Engineer: What is the target, and where does the binder sit?

Analyst: It is a flavodoxin/nitric oxide synthase protein from Alteromonadaceae, possibly a single domain. The site combines loops bearing hydrophobic side chains with a largely acidic helical surface. All structures and binding changes here are computed predictions, not measurements.

Engineer: The target sequence is: MHFDIMVGSVLGASEYVAEALLAAIKEAGHDGNCHFDPSISTLNKDNVLLICTSTHGAGDLPDNIESYAKSLENQDLQGVNAIIVGLGDSSYDTYCGAAMKMETLIVNQGATLLTEPLHIDVLNHPIPEDIAVDWFTAQLEKL

The starting minibinder, 68 residues long, is: QSRAERFREYKRRLPAFQKRRARKRRLEQAGDPEGEEEIAELAEMIEEALEYLQEYLQEEAEEAAAQQ

Modelled complex:
Amino acid sequence: MHFDIMVGSVLGASEYVAEALLAAIKEAGHDGNCHFDPSISTLNKDNVLLICTSTHGAGDLPDNIESYAKSLENQDLQGVNAIIVGLGDSSYDTYCGAAMKMETLIVNQGATLLTEPLHIDVLNHPIPEDIAVDWFTAQLEKL
Amino acid sequence: QSRAERFREYKRRLPAFQKRRARKRRLEQAGDPEGEEEIAELAEMIEEALEYLQEYLQEEAEEAAAQQ
């Protein structure tokens, strides 16, 4: 499988998660790329779309993934397989709101989620990439 | 220090920790020899901050276990 990891980041934690996931993908014998400034020009519908995003403000998408999300509104994602990893802070009502917005968007455009989305609470996991890699490795065994 | 005060301090320190990690990563990716001293300083601050954050989480887990 080839994974395109689309990163939404405010503080850099989701970049650490994305890089750790890419390493785990390669360890499992697959390949992929991290996109730290996602663009619709990199959309390949044969690749697994891996959304890795933190949450900004009141449940909003980080700026670096917001324009990508708007571009996806005009895309048909039928036949696209997707994975969602969200980072949030459980002390806020808008916990993982960006990941939930991306889920709604891509599913509405026809994408198939390969797994239930992972939501990581950075309040309880200062090193969220360790949580993400353990989860992802377990999910790959089921795929 | 009250439990609420410890929680507020934990929440205050967590974003600073993540920002320092991100700064360190950006400097490492740049590969500039002039950044090496700052990388070392950030590594020390990150390690110290992580110790504090992990101690808080361990204490909270122990208190939760003691209640249930």

Each round mutates the reference, the best binder so far. First come p.Lys11His and p.Gln29Glu in helix 1. What happens?

Analyst: Lys11 hydrogen-bonds to target Ser91 and rests against target Leu123, while Gln29 hydrogen-bonds to target Glu19. Predicted affinity decreases. His11 keeps the Leu123 contact, but both bonds disappear, and Glu29 probably repels Glu19. The start remains the reference.

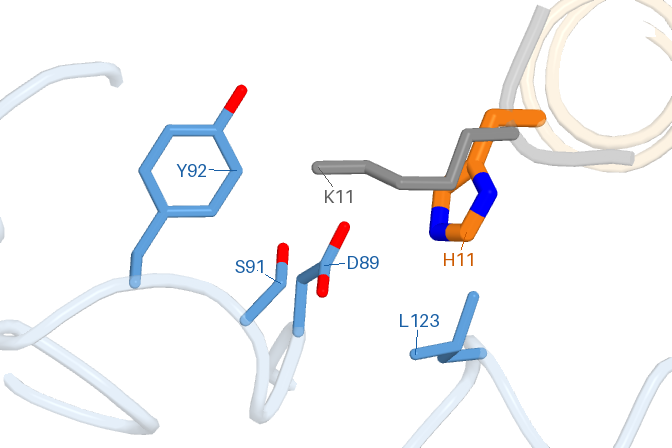
The p.Lys11His site near target Ser91 and Leu123, with the old side chain gray, the new one orange and target residues blue. Throughout, dashed lines are the polar contacts of just the one model drawn; only those that persist from model to model count as bonds in the text.

Engineer: What about p.Arg21Asp with p.Leu53Phe?

Analyst: Arg21, in helix 1, forms a salt bridge with target Glu129, hydrogen-bonds with target Tyr16 and the Pro126 backbone, and contacts Ile127. Leu53, in helix 2, touches Pro126. Predicted binding is greatly reduced. No reliable pose emerges, though an acid facing Glu129 is a plausible liability.

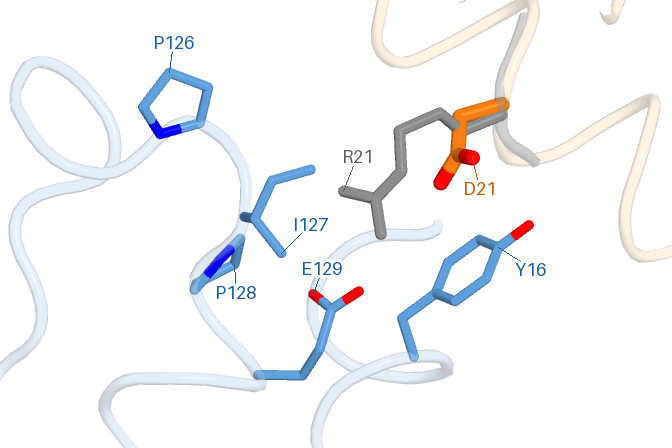
The p.Arg21Asp mutation overlaid on the reference pose, near target Tyr16 and Glu129.

Engineer: And p.Lys11Phe with p.Arg25Tyr?

Analyst: Lys11 bonds to target Ser91; Arg25, in helix 1, lies against target Tyr16 and pairs with Glu15 and Glu19. This round is predicted to weaken binding sharply. The new arrangement is uncertain, but neither aromatic replacement supplies a positive charge for this acidic target.

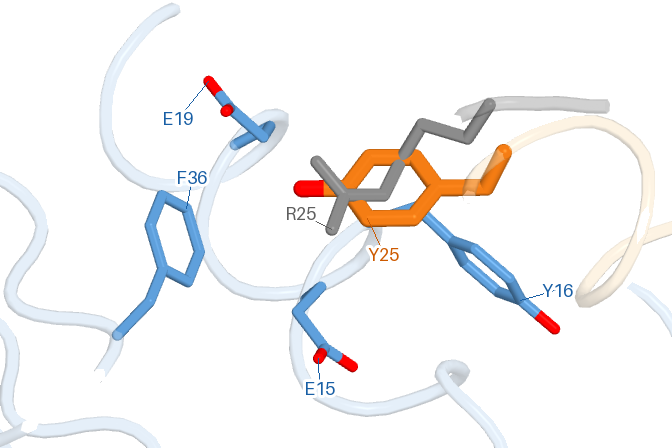
The p.Arg25Tyr mutation beside target Glu15, Tyr16 and Glu19.

Engineer: How do p.Arg21His and p.Leu53Trp fare?

Analyst: Arg21 reaches target Glu129, and Leu53 meets target Pro126. Predicted affinity decreases steeply, with no dependable pose. Histidine is shorter than arginine and mostly neutral, so it may lose the salt bridge, while tryptophan may crowd the loop.

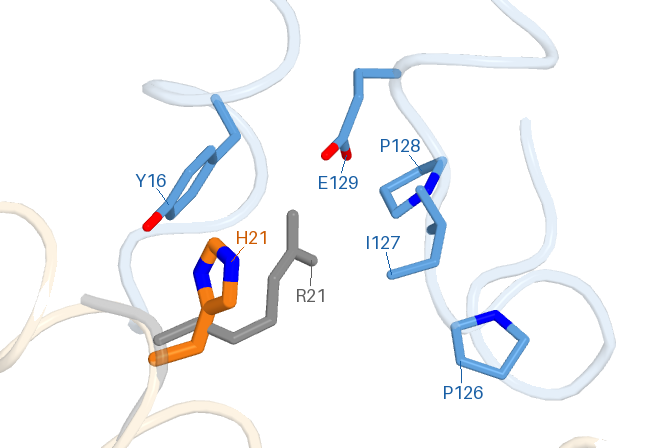
The p.Arg21His mutation superimposed on the reference pose, near target Pro126 and Glu129.

Engineer: What of p.Arg21Gln with p.Leu57Val?

Analyst: Arg21 spans target Tyr16 and Glu129; Leu57, in helix 2, covers target Asn124 and Pro126. The pair is expected to reduce affinity greatly. The binder cannot be placed confidently, but glutamine's missing charge and valine's shorter reach could both matter.

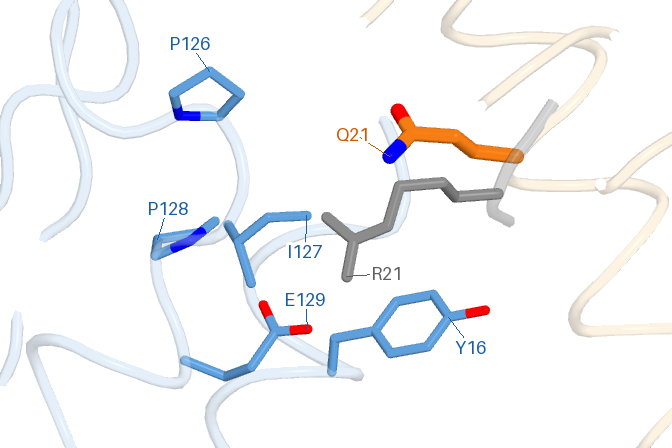
The p.Arg21Gln mutation laid over the reference pose, by target Tyr16 and Glu129.

Engineer: And p.Tyr10Phe with p.Gln29Trp?

Analyst: Tyr10, in helix 1, leans on target Leu123 and hydrogen-bonds to its backbone. Gln29 bonds to target Glu19. Predicted binding is much reduced, and the pose is unresolved. Phenylalanine lacks tyrosine's hydroxyl, a possible cause, although the bulky tryptophan could also be responsible.

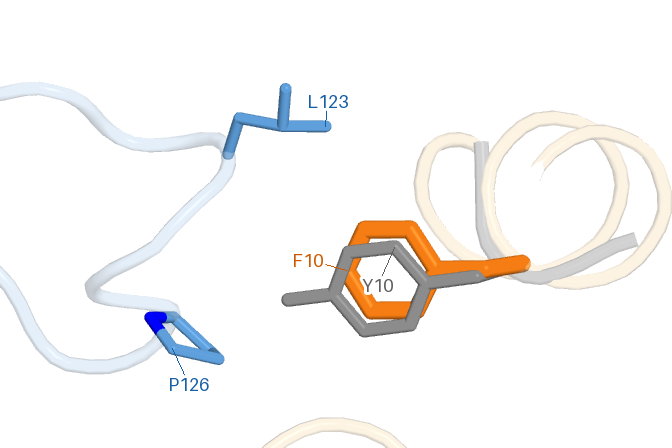
The p.Tyr10Phe mutation overlaid on the reference pose, beside target Leu123 and Pro126.

Engineer: What follows from p.Lys11Phe with p.Phe17Arg?

Analyst: Lys11 contacts target Ser91 and Leu123, and Phe17, in helix 1, covers target Pro126 and Ile127. Predicted affinity decreases sharply. There is no trustworthy pose, but putting a charge against that hydrophobic patch is probably costly.

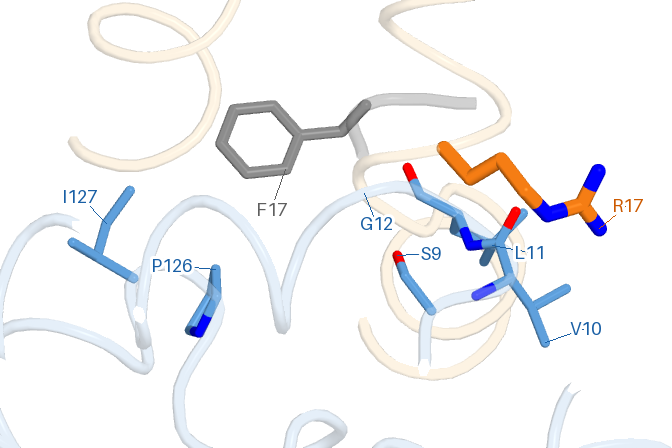
The p.Phe17Arg mutation superimposed on the reference pose, near target Leu11, Pro126 and Ile127.

Engineer: How about p.Gln18Met and p.Arg20Met, both in helix 1?

Analyst: Gln18 touches target Ala13 and hydrogen-bonds to the Pro126 backbone; Arg20 has no consistent target partner. Predicted binding is improved, and this becomes the reference. Met18 settles against target Leu11, while Met20 makes no lasting contact. The hydrophobic packing may outweigh the bonds to Pro126 lost from binder positions 18 and 21, though neither mutation is tested alone.

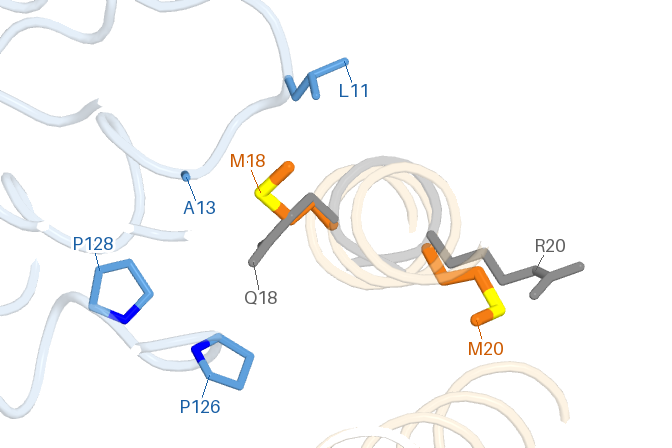
The p.Gln18Met and p.Arg20Met mutations with target Leu11, Ala13 and Pro126.

Engineer: On that background, what do p.Lys11Leu and p.Leu57Gln do?

Analyst: Here Lys11 pairs with target Asp89 as well as bonding to Ser91, and Leu57 lies on target Asn124 and Pro126. The mutations are predicted to weaken binding greatly. The new leucine only grazes target Leu123, and Gln57 bonds to the Asn124 backbone. That bond apparently cannot repay the lost charge pairing and packing.

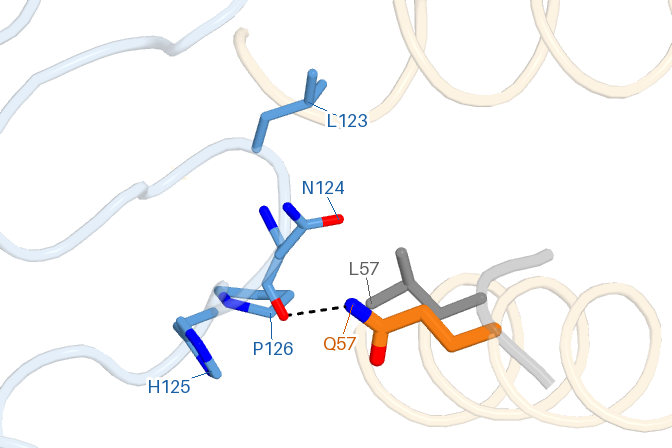
The p.Leu57Gln mutation beside target Asn124 and Pro126.

Engineer: And p.Phe17Tyr with p.Leu57Arg?

Analyst: Both original residues touch target Pro126, with Phe17 also on Ile127 and Leu57 on Asn124. Predicted affinity decreases substantially. Tyr17 hydrogen-bonds to the Pro126 backbone and Arg57 to Asn124, but Tyr17 leaves Ile127, and binder positions 14 and 57 leave Pro126. This loop seems to prefer nonpolar cover to extra hydrogen bonds.

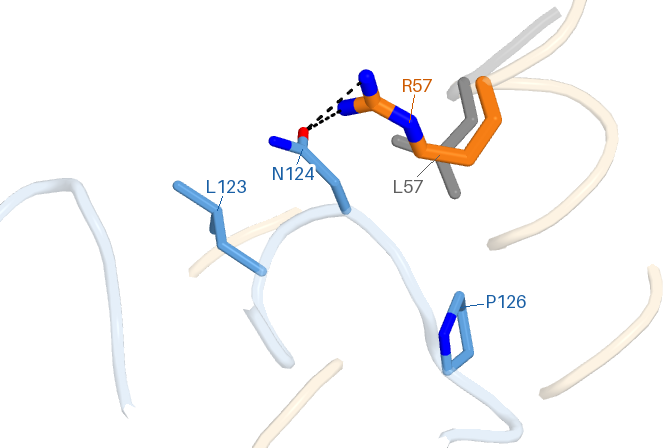
The p.Leu57Arg mutation near target Leu123, Asn124 and Pro126.

Engineer: What about p.Leu14Val with p.Ala22Thr in helix 1?

Analyst: Leu14 contacts target Val122, Leu123 and Pro126; Ala22 skims target Leu11, Gly12 and Tyr16. Predicted binding is essentially unchanged, so the reference stays. Val14 loses Pro126, while Thr22 meets Gly12 and bonds to the target's Leu11 backbone. Loss and gain may cancel.

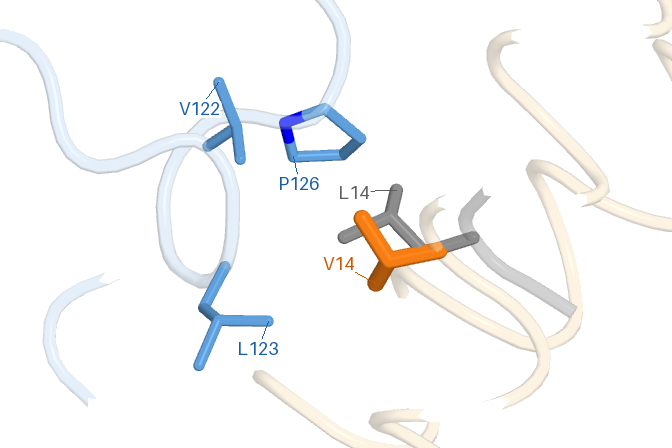
The p.Leu14Val mutation with target Val122, Leu123 and Pro126.

Engineer: And p.Pro15Leu with p.Glu28Leu, in the same helix?

Analyst: Pro15 only brushes target Leu11, and Glu28 has no stable target contact. Predicted affinity increases, and both mutations join the reference. Leu15 now rests against Leu11, while Leu28 stays uninvolved and binder Gln29 loses its bond to target Glu19. Added hydrophobic contact and removal of a helix-disrupting proline are plausible reasons, though Leu28 may contribute.

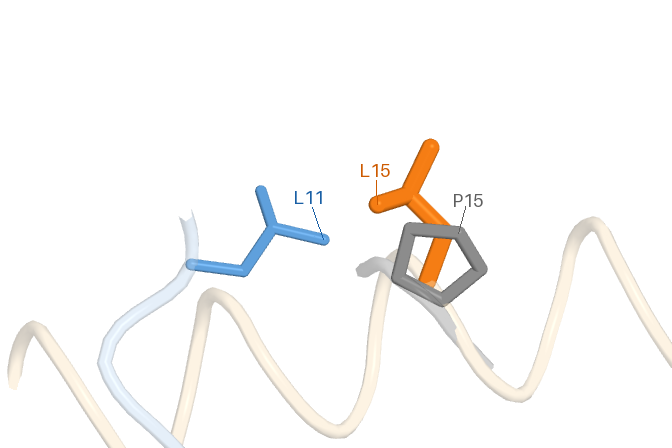
The p.Pro15Leu mutation beside target Leu11.

Engineer: What happens with p.Tyr10Leu and p.Lys11Met?

Analyst: Tyr10 bonds to the target's Leu123 backbone, and Lys11 to target Ser91. This combination is expected to reduce affinity sharply. No pose is convincing, but neither replacement can donate those hydrogen bonds, which may explain the drop.

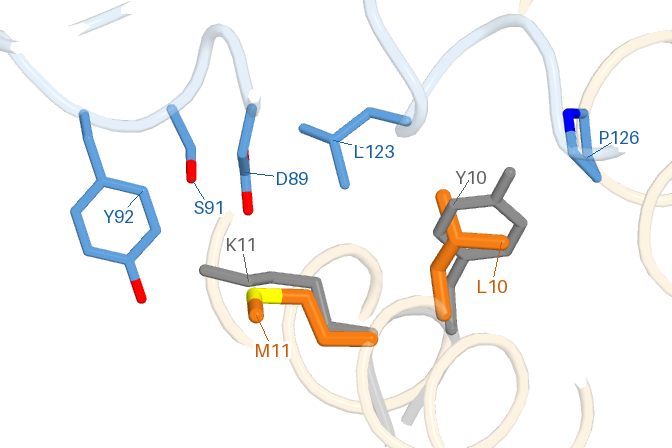
The p.Tyr10Leu and p.Lys11Met mutations overlaid on the reference pose, near target Asp89, Ser91 and Leu123.

Engineer: How do p.Arg21Trp and p.Ala22Asn compare?

Analyst: Arg21 engages target Tyr16 and Glu129, while Ala22 lightly touches target Leu11 and Gly12. Predicted binding is greatly reduced, and the geometry is uncertain. Every Arg21 replacement so far removes the positive charge, suggesting that the salt bridge matters, although each has a companion mutation.

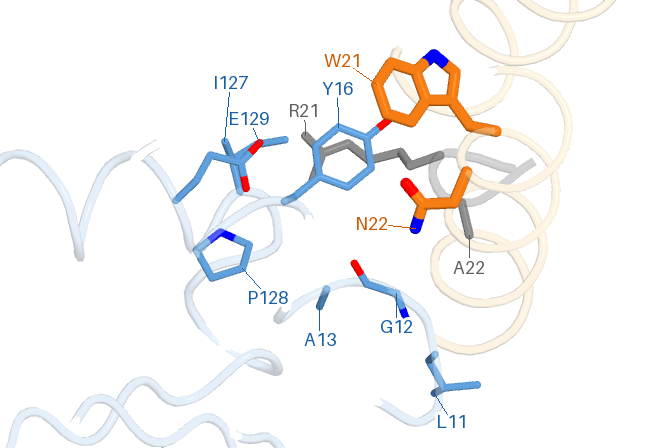
The p.Arg21Trp and p.Ala22Asn mutations laid over the reference pose, by target Gly12, Tyr16 and Glu129.

Engineer: And p.Arg25Ile with p.Gln29Arg?

Analyst: Arg25 bridges target Glu15 and Glu19, whereas Gln29 now scarcely reaches Glu19. Predicted affinity decreases steeply, without a reliable pose. An arginine one helical turn away apparently cannot substitute for Arg25.

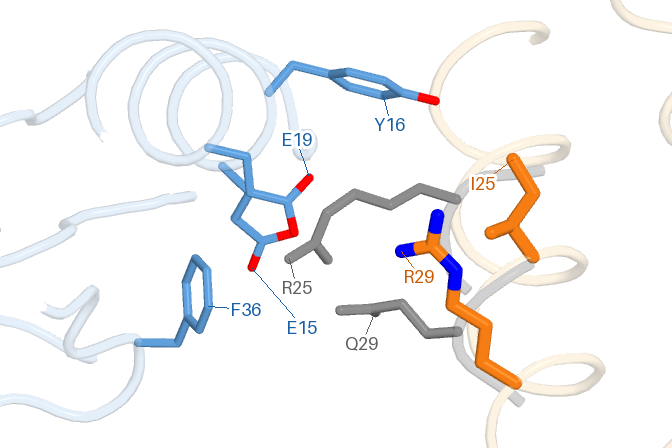
The p.Arg25Ile and p.Gln29Arg mutations superimposed on the reference pose, near target Glu15, Tyr16 and Glu19.

Engineer: What of p.Phe7Asn with p.Tyr10Trp?

Analyst: Phe7, early in helix 1, lies against target Ser91 and Leu123; Tyr10 bonds to the Leu123 backbone. The pair is predicted to weaken binding severely. Asn7 makes no persistent contact, and Trp10 touches Leu123 without the hydrogen bond. Either loss could loosen this end of the interface.

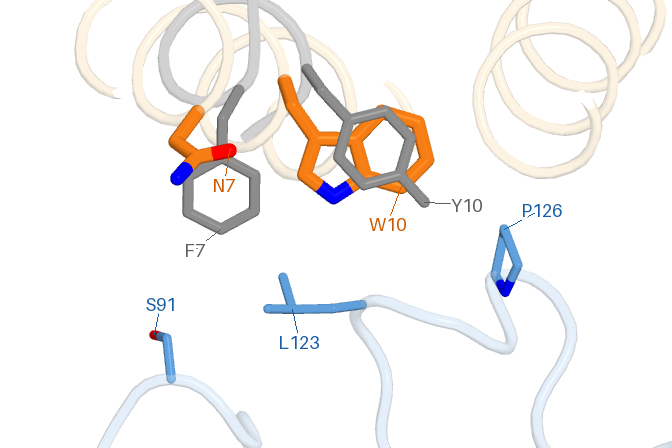
The p.Phe7Asn and p.Tyr10Trp mutations with target Ser91, Leu123 and Pro126.

Engineer: How about p.Leu14Met with p.Met18Gln?

Analyst: Leu14 spans target Leu123 and Pro126, and Met18 covers target Leu11. Predicted binding is reduced. Met14 keeps only Pro126, and Gln18 hardly reaches Leu11, so thinner hydrophobic packing is the likely cause.

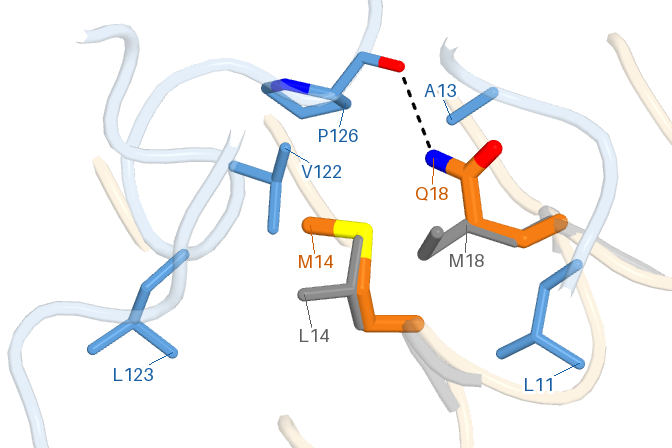
The p.Leu14Met and p.Met18Gln mutations near target Leu11, Leu123 and Pro126.

Engineer: And p.Leu15Pro with p.Met18Gln?

Analyst: Leu15 and Met18 both sit against target Leu11. Predicted affinity decreases greatly. Both contacts vanish, although binder Gln18 and Arg21 regain bonds to the target's Pro126 backbone. Since binder Met20 and Leu28 remain, positions 15 and 18 together appear important, probably through covering Leu11 and keeping the helix regular.

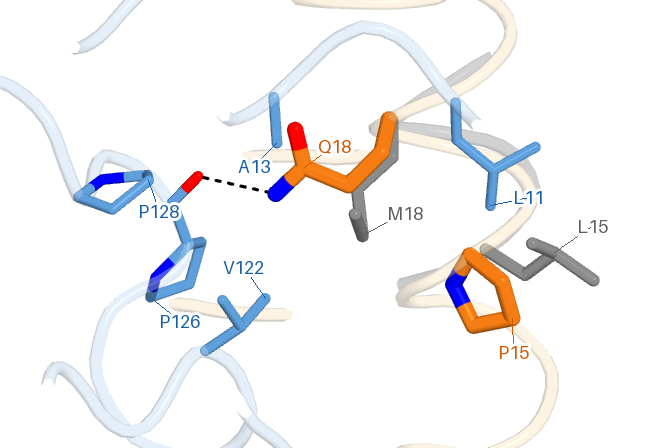
The p.Leu15Pro and p.Met18Gln mutations with target Leu11, Ala13 and Pro126.

Engineer: Which design comes out best?

Analyst: The one carrying p.Pro15Leu, p.Gln18Met, p.Arg20Met and p.Glu28Leu. Its predicted binding is greatly improved over the start, and its interface is modelled confidently.

Its sequence is: QSRAERFREYKRRLLAFMKMRARKRRLLQAGDPEGEEEIAELAEMIEEALEYLQEYLQEEAEEAAAQQ

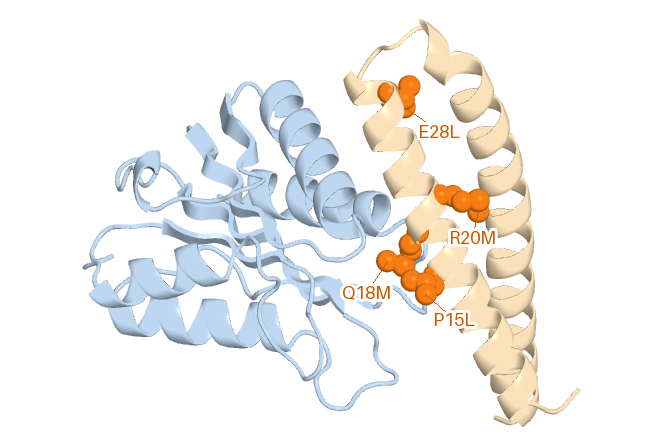
The final complex, with the target pale blue, the binder pale orange and side chains differing from the start as orange spheres.

Engineer: So what does this target want from a binder?

Analyst: The predictions favor hydrophobic cover for its loops. Binder Leu15 and Met18 meet target Leu11, and binder Phe7 and Leu14 meet target Leu123. Binder Phe17, Leu50, Leu53 and Leu57 cover the target's Pro126 and Ile127 patch.

They also favor particular polar partners: binder Arg21 for target Glu129, Arg25 for target Glu15 and Glu19, Lys11 for target Ser91, and Tyr10 for the target's Leu123 backbone.

Because the mutations come in pairs, individual preferences remain inferences. Still, the predictions argue against removing those positive charges or the tyrosine hydroxyl, placing an acid near target Glu19, restoring proline at binder position 15, or trading hydrophobic packing for extra hydrogen bonds.